# Changing a minibinder against an ATP synthase subunit

A lysine stands between a leucine and a phenylalanine on one strand of the target, a positive charge amid hydrophobic side chains. The target is the ATP synthase F1 complex delta/epsilon subunit N-terminal domain-containing protein from Candidatus Curtissbacteria. A 90-residue minibinder meets it mainly through helices 2 and 3.

Target sequence: MAQEPNKNKFYTAVLPPSYKRHLAYSGYVKSLSSTNSEGNFDILPLHENFASIVNGPIVIVDEAGNKREIAVEKALVEASNNLVKVFVEF

Starting binder: SMREYLKSQIKIAKKMIEIFKNPDEVDELIKLVTKIYIEIPKSWKSDKKDEAFLALVEIYNTAKKGDWKKLRKLLNKLLKLYKEIIKENQ

The two are predicted to dock like this:
């Protein structure tokens, strides 16, 4: 399924290790924030391509404006095509 | 070569799809197919990469529900997408 271009939201999926698969998250969100070796960063809709290892909590703001914090020690974040892919502990 | 490596990992995953019987084996299989996705070179361009990721998300959700029959179908679909991505980048 191709992701719909939208300046107000983007699709995100957070995939934990398979033994914790019940913790997977997916949905449309307004922003994703975390921390890498360069400091704190935000991913917003229509973002430029971005890939990074993160080592702090992932904070998601959903369409309703509610914040969700996903605890991670290490994750790979890839952003492109208004789709953000997060692989926890890989 | 990366192509040969990924093809061999896909063969292993295909065998695991045929034989898995319990949640621990499903965990190992999901770990393998997720690793294959991550290891596909970013320089390889394909419309099927985002489709494969979304299939992987559905695999996580289906495994959470314990629907092994649907899980096998989704896993086979994912491996077909992986093979097509490799073929496009020969």
């Amino acid at each position: 399924m191709a992701q719909e271009p939208n300046k107000n939201k983007f699709y995100t999926a957070v995939l934990p290790p398979s033994y914790k698969r019940h913790l997977a998250y997916s949905g449309y969100v307004k922003s994703l924030s975390s921390t890498n070796s360069e400091g704190n960063f935000d991913i917003l809709p229509l973002h430029e391509n971005f890939a990074s290892i993160v080592n702090g909590p992932i904070v998601i703001v959903d369409e309703a404006g509610n914040k969700r914090e996903i605890a991670v020690e290490k994750a790979l974040v890839e952003a492109s095509n208004n789709l953000v892919k997060v692989f926890v502990e890989f | 070569s990366m192509r040969e490596y990924l093809k061999s990992q896909i063969k292993i995953a295909k065998k695991m799809i045929e034989i898995f019987k319990n949640p621990d084996e499903v965990d190992e299989l999901i770990k393998l197919v997720t690793k294959i996705y991550i290891e596909i070179p970013k320089s390889w361009k394909s419309d099927k990469k985002d489709e494969a990721f979304l299939a992987l998300v559905e695999i996580y959700n289906t495994a959470k529900k314990g629907d092994w029959k649907k899980l096998r179908k989704l896993l086979n679909k994912l491996l077909k997408l992986y093979k097509e991505i490799i073929k496009e980048n020969q």

All structures and outcomes here come from computation, and none is measured. Each step is compared with the parent sequence, the best binder so far, and changes carry forward only where stated.

## Step 1: K45W

Binder Lys45 lies in a loop, without steady target contact. Does K45W gain or lose predicted affinity?

Prediction: It loses affinity. Tryptophan finds no partner either, and binder Tyr37 and Val57 stop packing against target Lys85 and Leu15, respectively, suggesting an indirect effect.

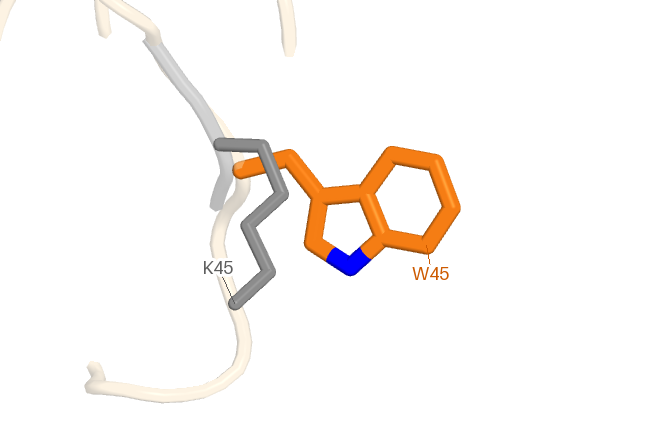
K45W, with the old side chain gray and the new orange; target residues, blue in close-ups, are too distant to appear. Throughout, dashed lines are the polar contacts of just the one model drawn; the text follows the consensus of the predictions, so the two can differ.

## Step 2: K64R

Binder Lys64, on helix 3, rests against target His22. Does K64R compromise recognition?

Prediction: No, recognition is about the same. Arginine keeps that contact, probably because it is similarly long and positive.

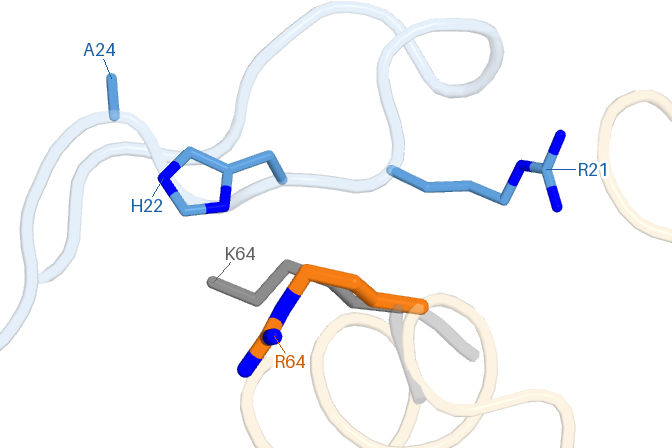
K64R beside target Arg21, His22 and Ala24.

## Step 3: F53V

Binder Phe53, on helix 3, covers target Ala13, Leu15, Leu83, Lys85 and Phe87. Is F53V expected to weaken binding?

Prediction: Yes, greatly. Valine reaches only Lys85 and seems too small for this hydrophobic patch.

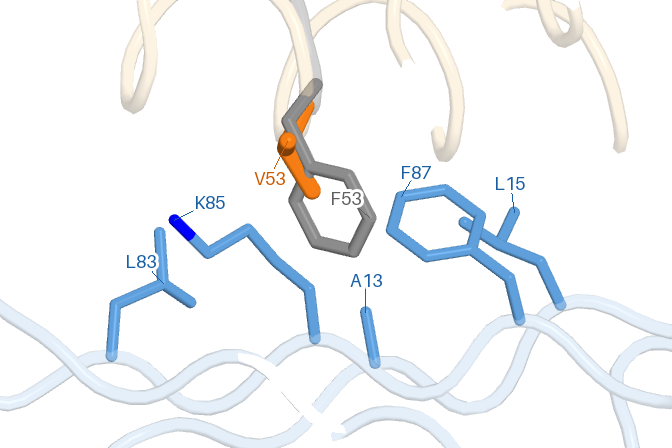
F53V among target Ala13, Leu15, Leu83, Lys85 and Phe87.

## Step 4: F53Y/Y60V

Binder Phe53 covers the strands, while Tyr60 touches target Leu15, Pro16 and Arg21 and hydrogen-bonds to the Pro16 backbone. Does F53Y/Y60V raise or lower modelled affinity?

Prediction: It lowers affinity sharply. Tyr53 hydrogen-bonds to the target backbone but leaves Leu83; Val60 loses Leu15 and the backbone bond. Burying a hydroxyl, removing a ring, or both could be responsible.

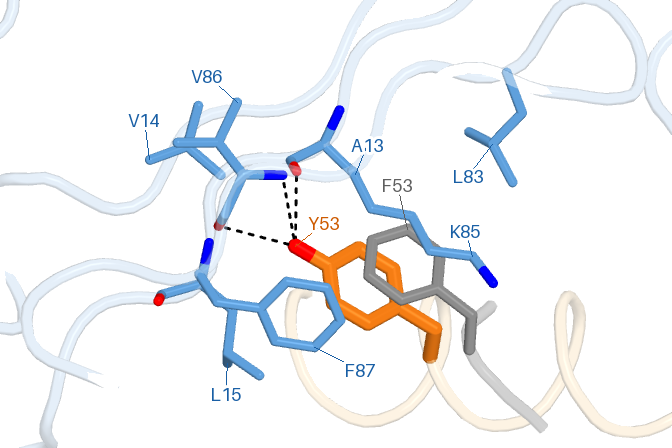
F53Y near target Ala13, Leu15, Val86 and Phe87.

## Step 5: P23E/K49R

Binder Pro23, on helix 2, grazes target Arg21; binder Lys49, on helix 3, has no steady partner. Does P23E/K49R impair recognition?

Prediction: No, recognition improves, and both changes carry forward. Binder Glu23 and Asp24 form salt bridges with target Arg21, while Arg49 only brushes target Lys85. Charge pairing plausibly helps, though neither change is tested alone.

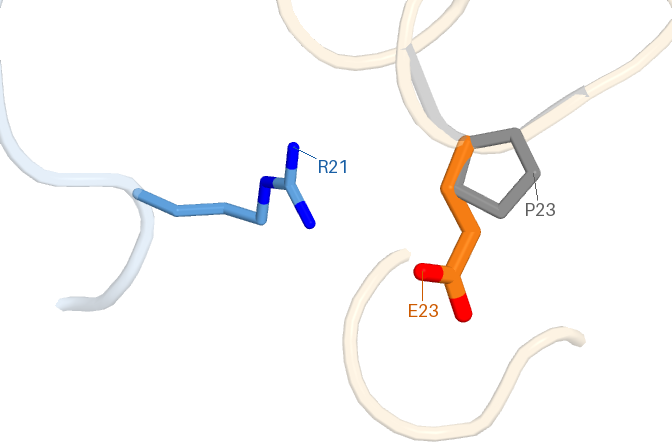
P23E beside target Arg21, with the old binder overlaid on the new pose.

## Step 6: D50T

Binder Asp50, on helix 3, forms a salt bridge with target Lys85, hydrogen-bonds to Asn81 and touches Leu83. Does D50T make a weaker predicted binder?

Prediction: Yes, a weaker binder. Threonine merely grazes Leu83, so the lost polar interactions are the likely cost.

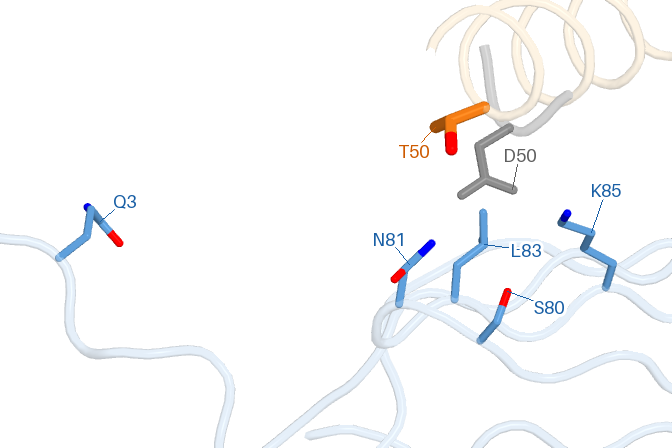
D50T near target Asn81, Leu83 and Lys85.

## Step 7: Y60L

In the parent sequence, Tyr60 on helix 3 lies against target Leu15, Pro16 and Leu23. Does Y60L gain or lose computed affinity?

Prediction: It loses a great deal. Leucine keeps both target leucines but misses Pro16, suggesting that hydrophobicity cannot replace the ring's reach.

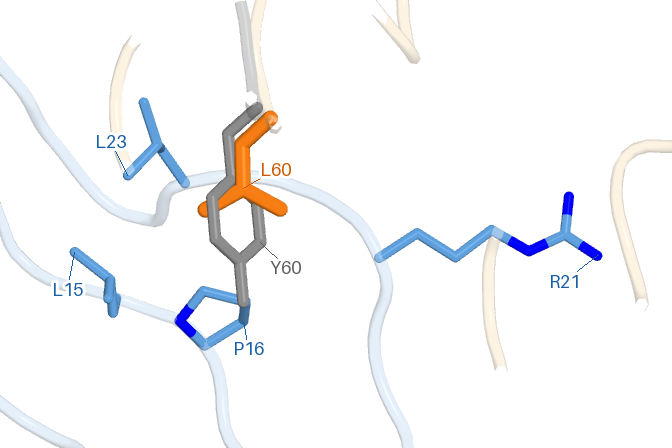
Y60L among target Leu15, Pro16, Arg21 and Leu23.

## Step 8: F53L

Binder Phe53 still spans the patch around target Leu15 and Phe87. Does F53L compromise recognition?

Prediction: Yes, severely. The binder cannot be placed reliably, so its contacts are unknown. Leucine may lack the broad, flat face this patch seems to need.

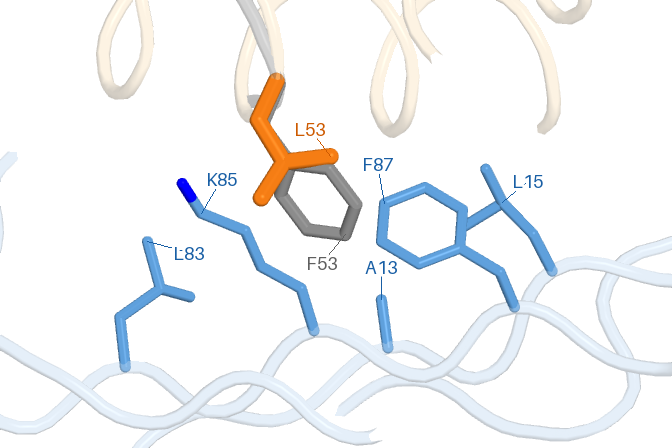
F53L overlaid on the earlier pose, near target Leu15, Leu83 and Phe87.

## Step 9: R49Q/D50W

Binder Arg49 brushes target Lys85, and binder Asp50 engages target Asn81, Leu83 and Lys85. Is R49Q/D50W predicted to weaken binding?

Prediction: Yes, greatly, and no dependable arrangement emerges. Replacing a small acid with a bulky ring is a plausible cause, but R49Q may contribute.

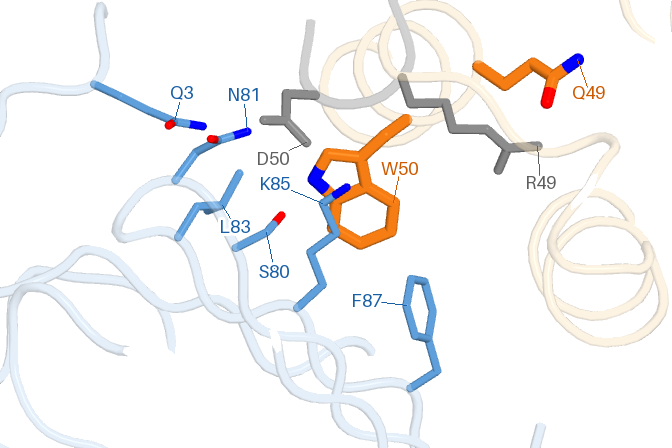
R49Q/D50W overlaid on the earlier pose, near target Asn81, Leu83 and Lys85.

## Step 10: F53S/L56F

Binder Phe53 covers the hydrophobic patch, sharing target Leu15 with binder Leu56. Does F53S/L56F raise or lower predicted affinity?

Prediction: It lowers affinity sharply, leaving the binder's placement uncertain. A ring one turn away apparently cannot compensate for a small, polar residue at 53.

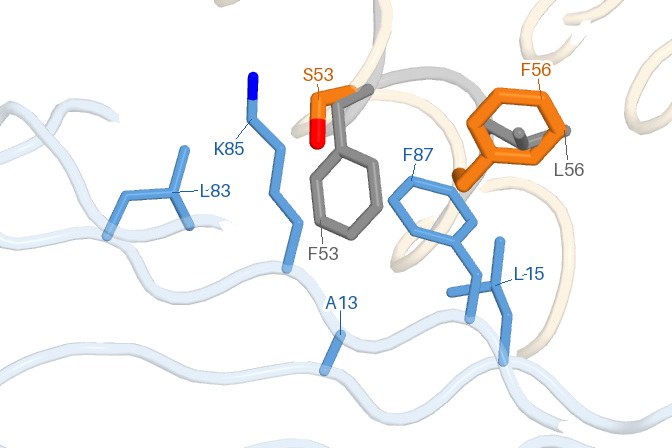
F53S/L56F overlaid on the earlier pose, near target Ala13, Leu15 and Phe87.

## Step 11: K64Y

Binder Lys64 touches only His22 in the target's loop. Does K64Y impair recognition?

Prediction: No, recognition improves, and Tyr64 joins the parent sequence. It lies against target Lys20, Arg21 and His22, probably offering these long or flat side chains a broader surface. Binder Glu23 and Asp24 trade their Arg21 salt bridges for a hydrogen bond to target Tyr19 and a salt bridge to Lys20, respectively.

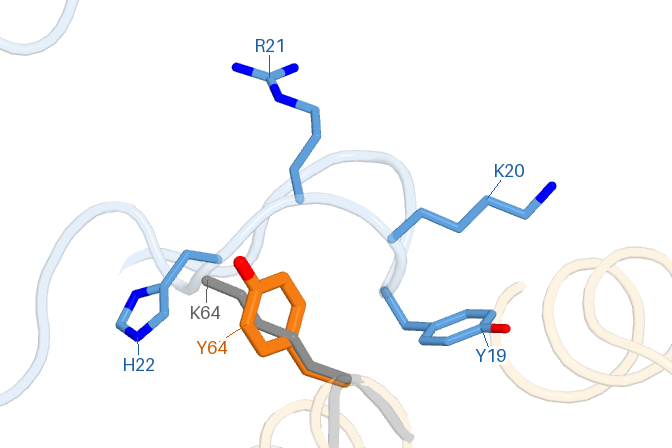
K64Y beside target Tyr19, Lys20, Arg21 and His22, with the old binder overlaid on the new pose.

## Step 12: D50S/L56S

Binder Asp50 engages target Asn81, Leu83 and Lys85; binder Leu56 now just skims target Leu15. Does D50S/L56S make a weaker predicted binder?

Prediction: Yes, far weaker, with no trustworthy structure. Losing the acid, the hydrophobic bulk, or both may explain it.

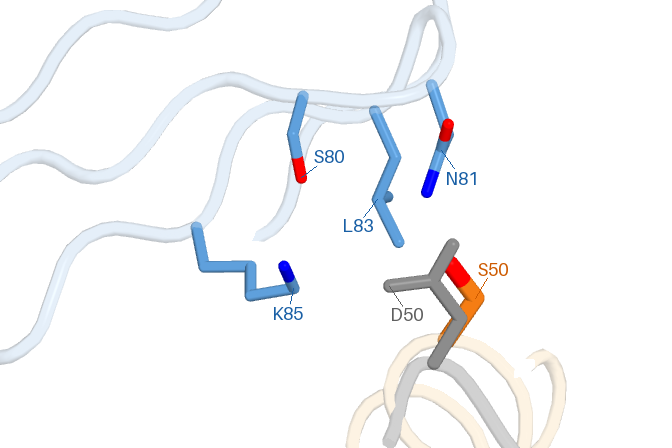
D50S near target Ser80, Asn81, Leu83 and Lys85.

## Step 13: E23D/D50N

Binder Glu23 shares a backbone hydrogen bond with target Tyr19, while binder Asp50 links target Asn81 and Lys85. Does E23D/D50N gain or lose modelled affinity?

Prediction: It loses affinity. Asp23 pairs with target Arg21 instead. Asn50 touches target Leu83 and hydrogen-bonds to Lys85, but lacks the salt bridge and the Asn81 bond. The missing charge fits the other results at 50, although E23D could also matter.

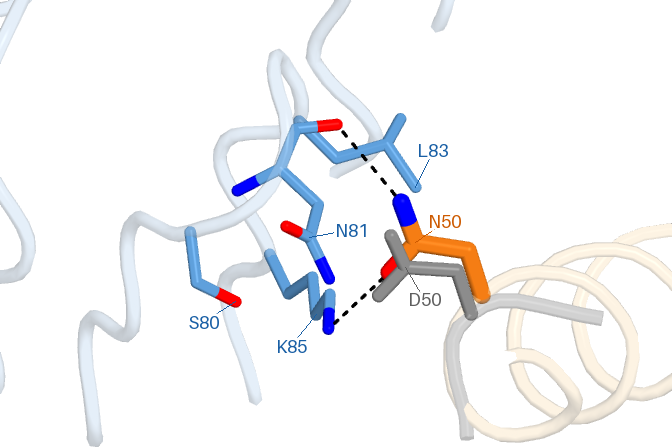
D50N near target Asn81, Leu83 and Lys85.

## Step 14: K45W

Lys45 still has no steady target partner in the current parent sequence. Does K45W compromise recognition here?

Prediction: Yes, recognition suffers. Tryptophan again makes no lasting contact, and helix 2 changes partners along the target's loop. The contacts do not explain why.

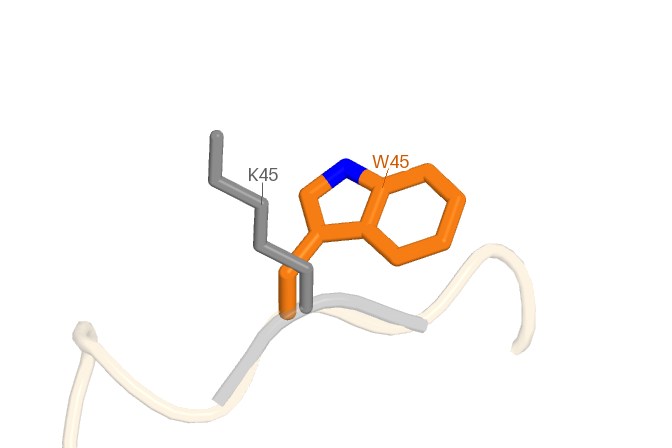
K45W, with no target residue near enough to draw.

## Step 15: D27E

Binder Asp27, on helix 2, hydrogen-bonds to target Ser18 and touches Tyr19 and Lys20. Is D27E expected to weaken binding?

Prediction: Not weaker, just roughly equivalent. Glutamate keeps Ser18 and Tyr19 and forms a salt bridge with Lys20, so either acid appears to fit.

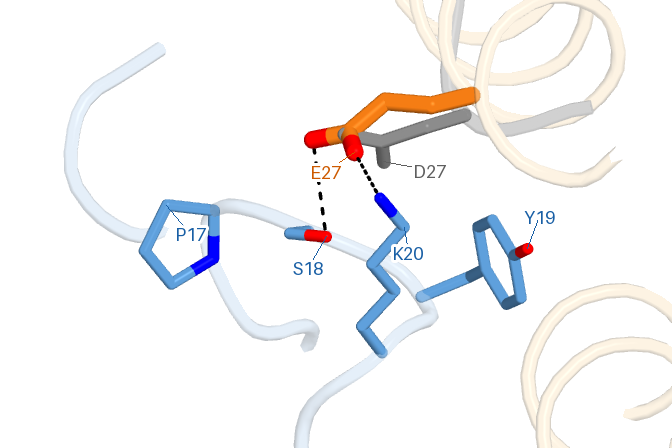
D27E beside target Ser18, Tyr19 and Lys20.

## Step 16: I38W/V57M

Binder Ile38, on helix 2, meets target Leu76, Phe87 and Phe90; binder Val57, on helix 3, meets target Ala13. Does I38W/V57M raise or lower computed affinity?

Prediction: It lowers affinity sharply. Trp38 loses Phe90, Met57 adds target Leu15, and binder Leu54 leaves target Tyr11. Either larger side chain might disturb a close fit.

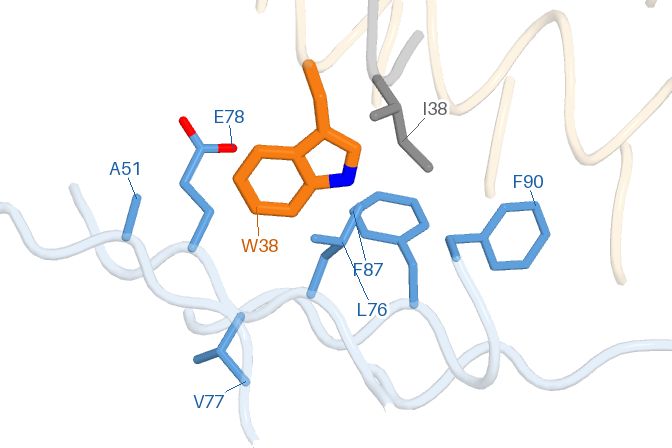
I38W near target Leu76, Phe87 and Phe90.

## Step 17: Y64S

Binder Tyr64 lies along target Lys20, Arg21 and His22. Does Y64S impair recognition?

Prediction: Yes, recognition is impaired. Serine scarcely reaches Arg21 and His22, supporting the inference that the ring's surface matters.

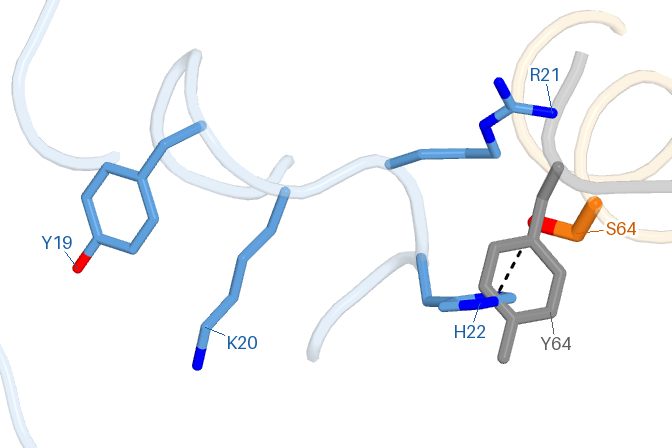
Y64S beside target Lys20, Arg21 and His22.

## Step 18: D27K/K31M

Binder Asp27 contacts target Ser18, Tyr19 and Lys20; binder Lys31 grazes target Pro17. Does D27K/K31M make a weaker predicted binder?

Prediction: Yes, a weaker binder. Lys27 retains only Tyr19, and Met31 has no steady partner. A positive charge may suit this basic loop poorly, though the two changes are not separated.

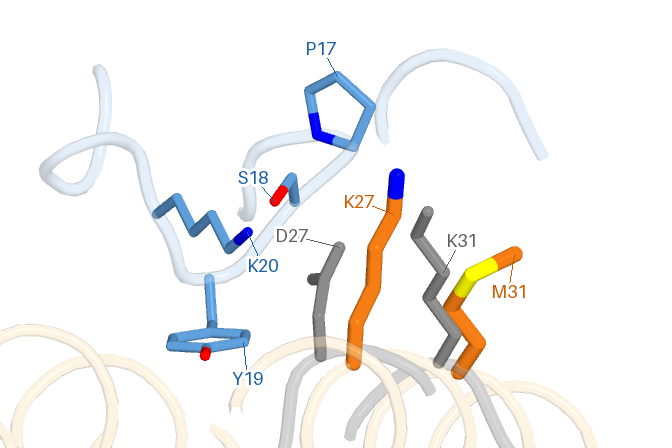
D27K/K31M beside target Pro17, Ser18, Tyr19 and Lys20.

## The resulting binder: P23E/K49R/K64Y

The best design combines steps 5 and 11. It is predicted to be far better than the start, and its interface is modelled with confidence.

Final sequence: SMREYLKSQIKIAKKMIEIFKNEDEVDELIKLVTKIYIEIPKSWKSDKRDEAFLALVEIYNTAYKGDWKKLRKLLNKLLKLYKEIIKENQ

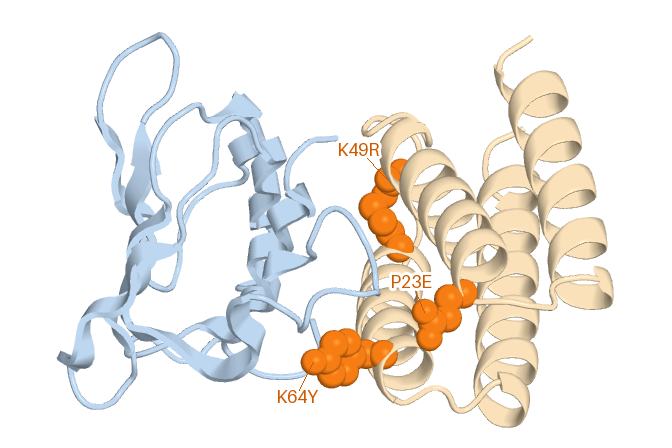
The final complex, target pale blue and binder pale orange, with the P23E/K49R/K64Y side chains as orange spheres.

## What this target wants

On the target's strands, the predictions favor phenylalanine at binder position 53, covering Ala13, Leu15, Leu83, Lys85 and Phe87, and aspartate at 50, pairing with Lys85 and Asn81. Binder Tyr37, Ile38 and Val57 extend this packing.

Along the target's loop from Pro16 to Leu23, they favor tyrosines at binder positions 60 and 64 and an acidic helix 2: Glu23 (introduced together with Arg49), Asp24, and either acid at 27.

They disfavor smaller side chains at binder positions 53 and 60, neutral ones at 50, serine at 64 and tryptophan at 45. On evidence from paired changes alone, they also discourage lysine at 27 and enlarging 38 and 57 together.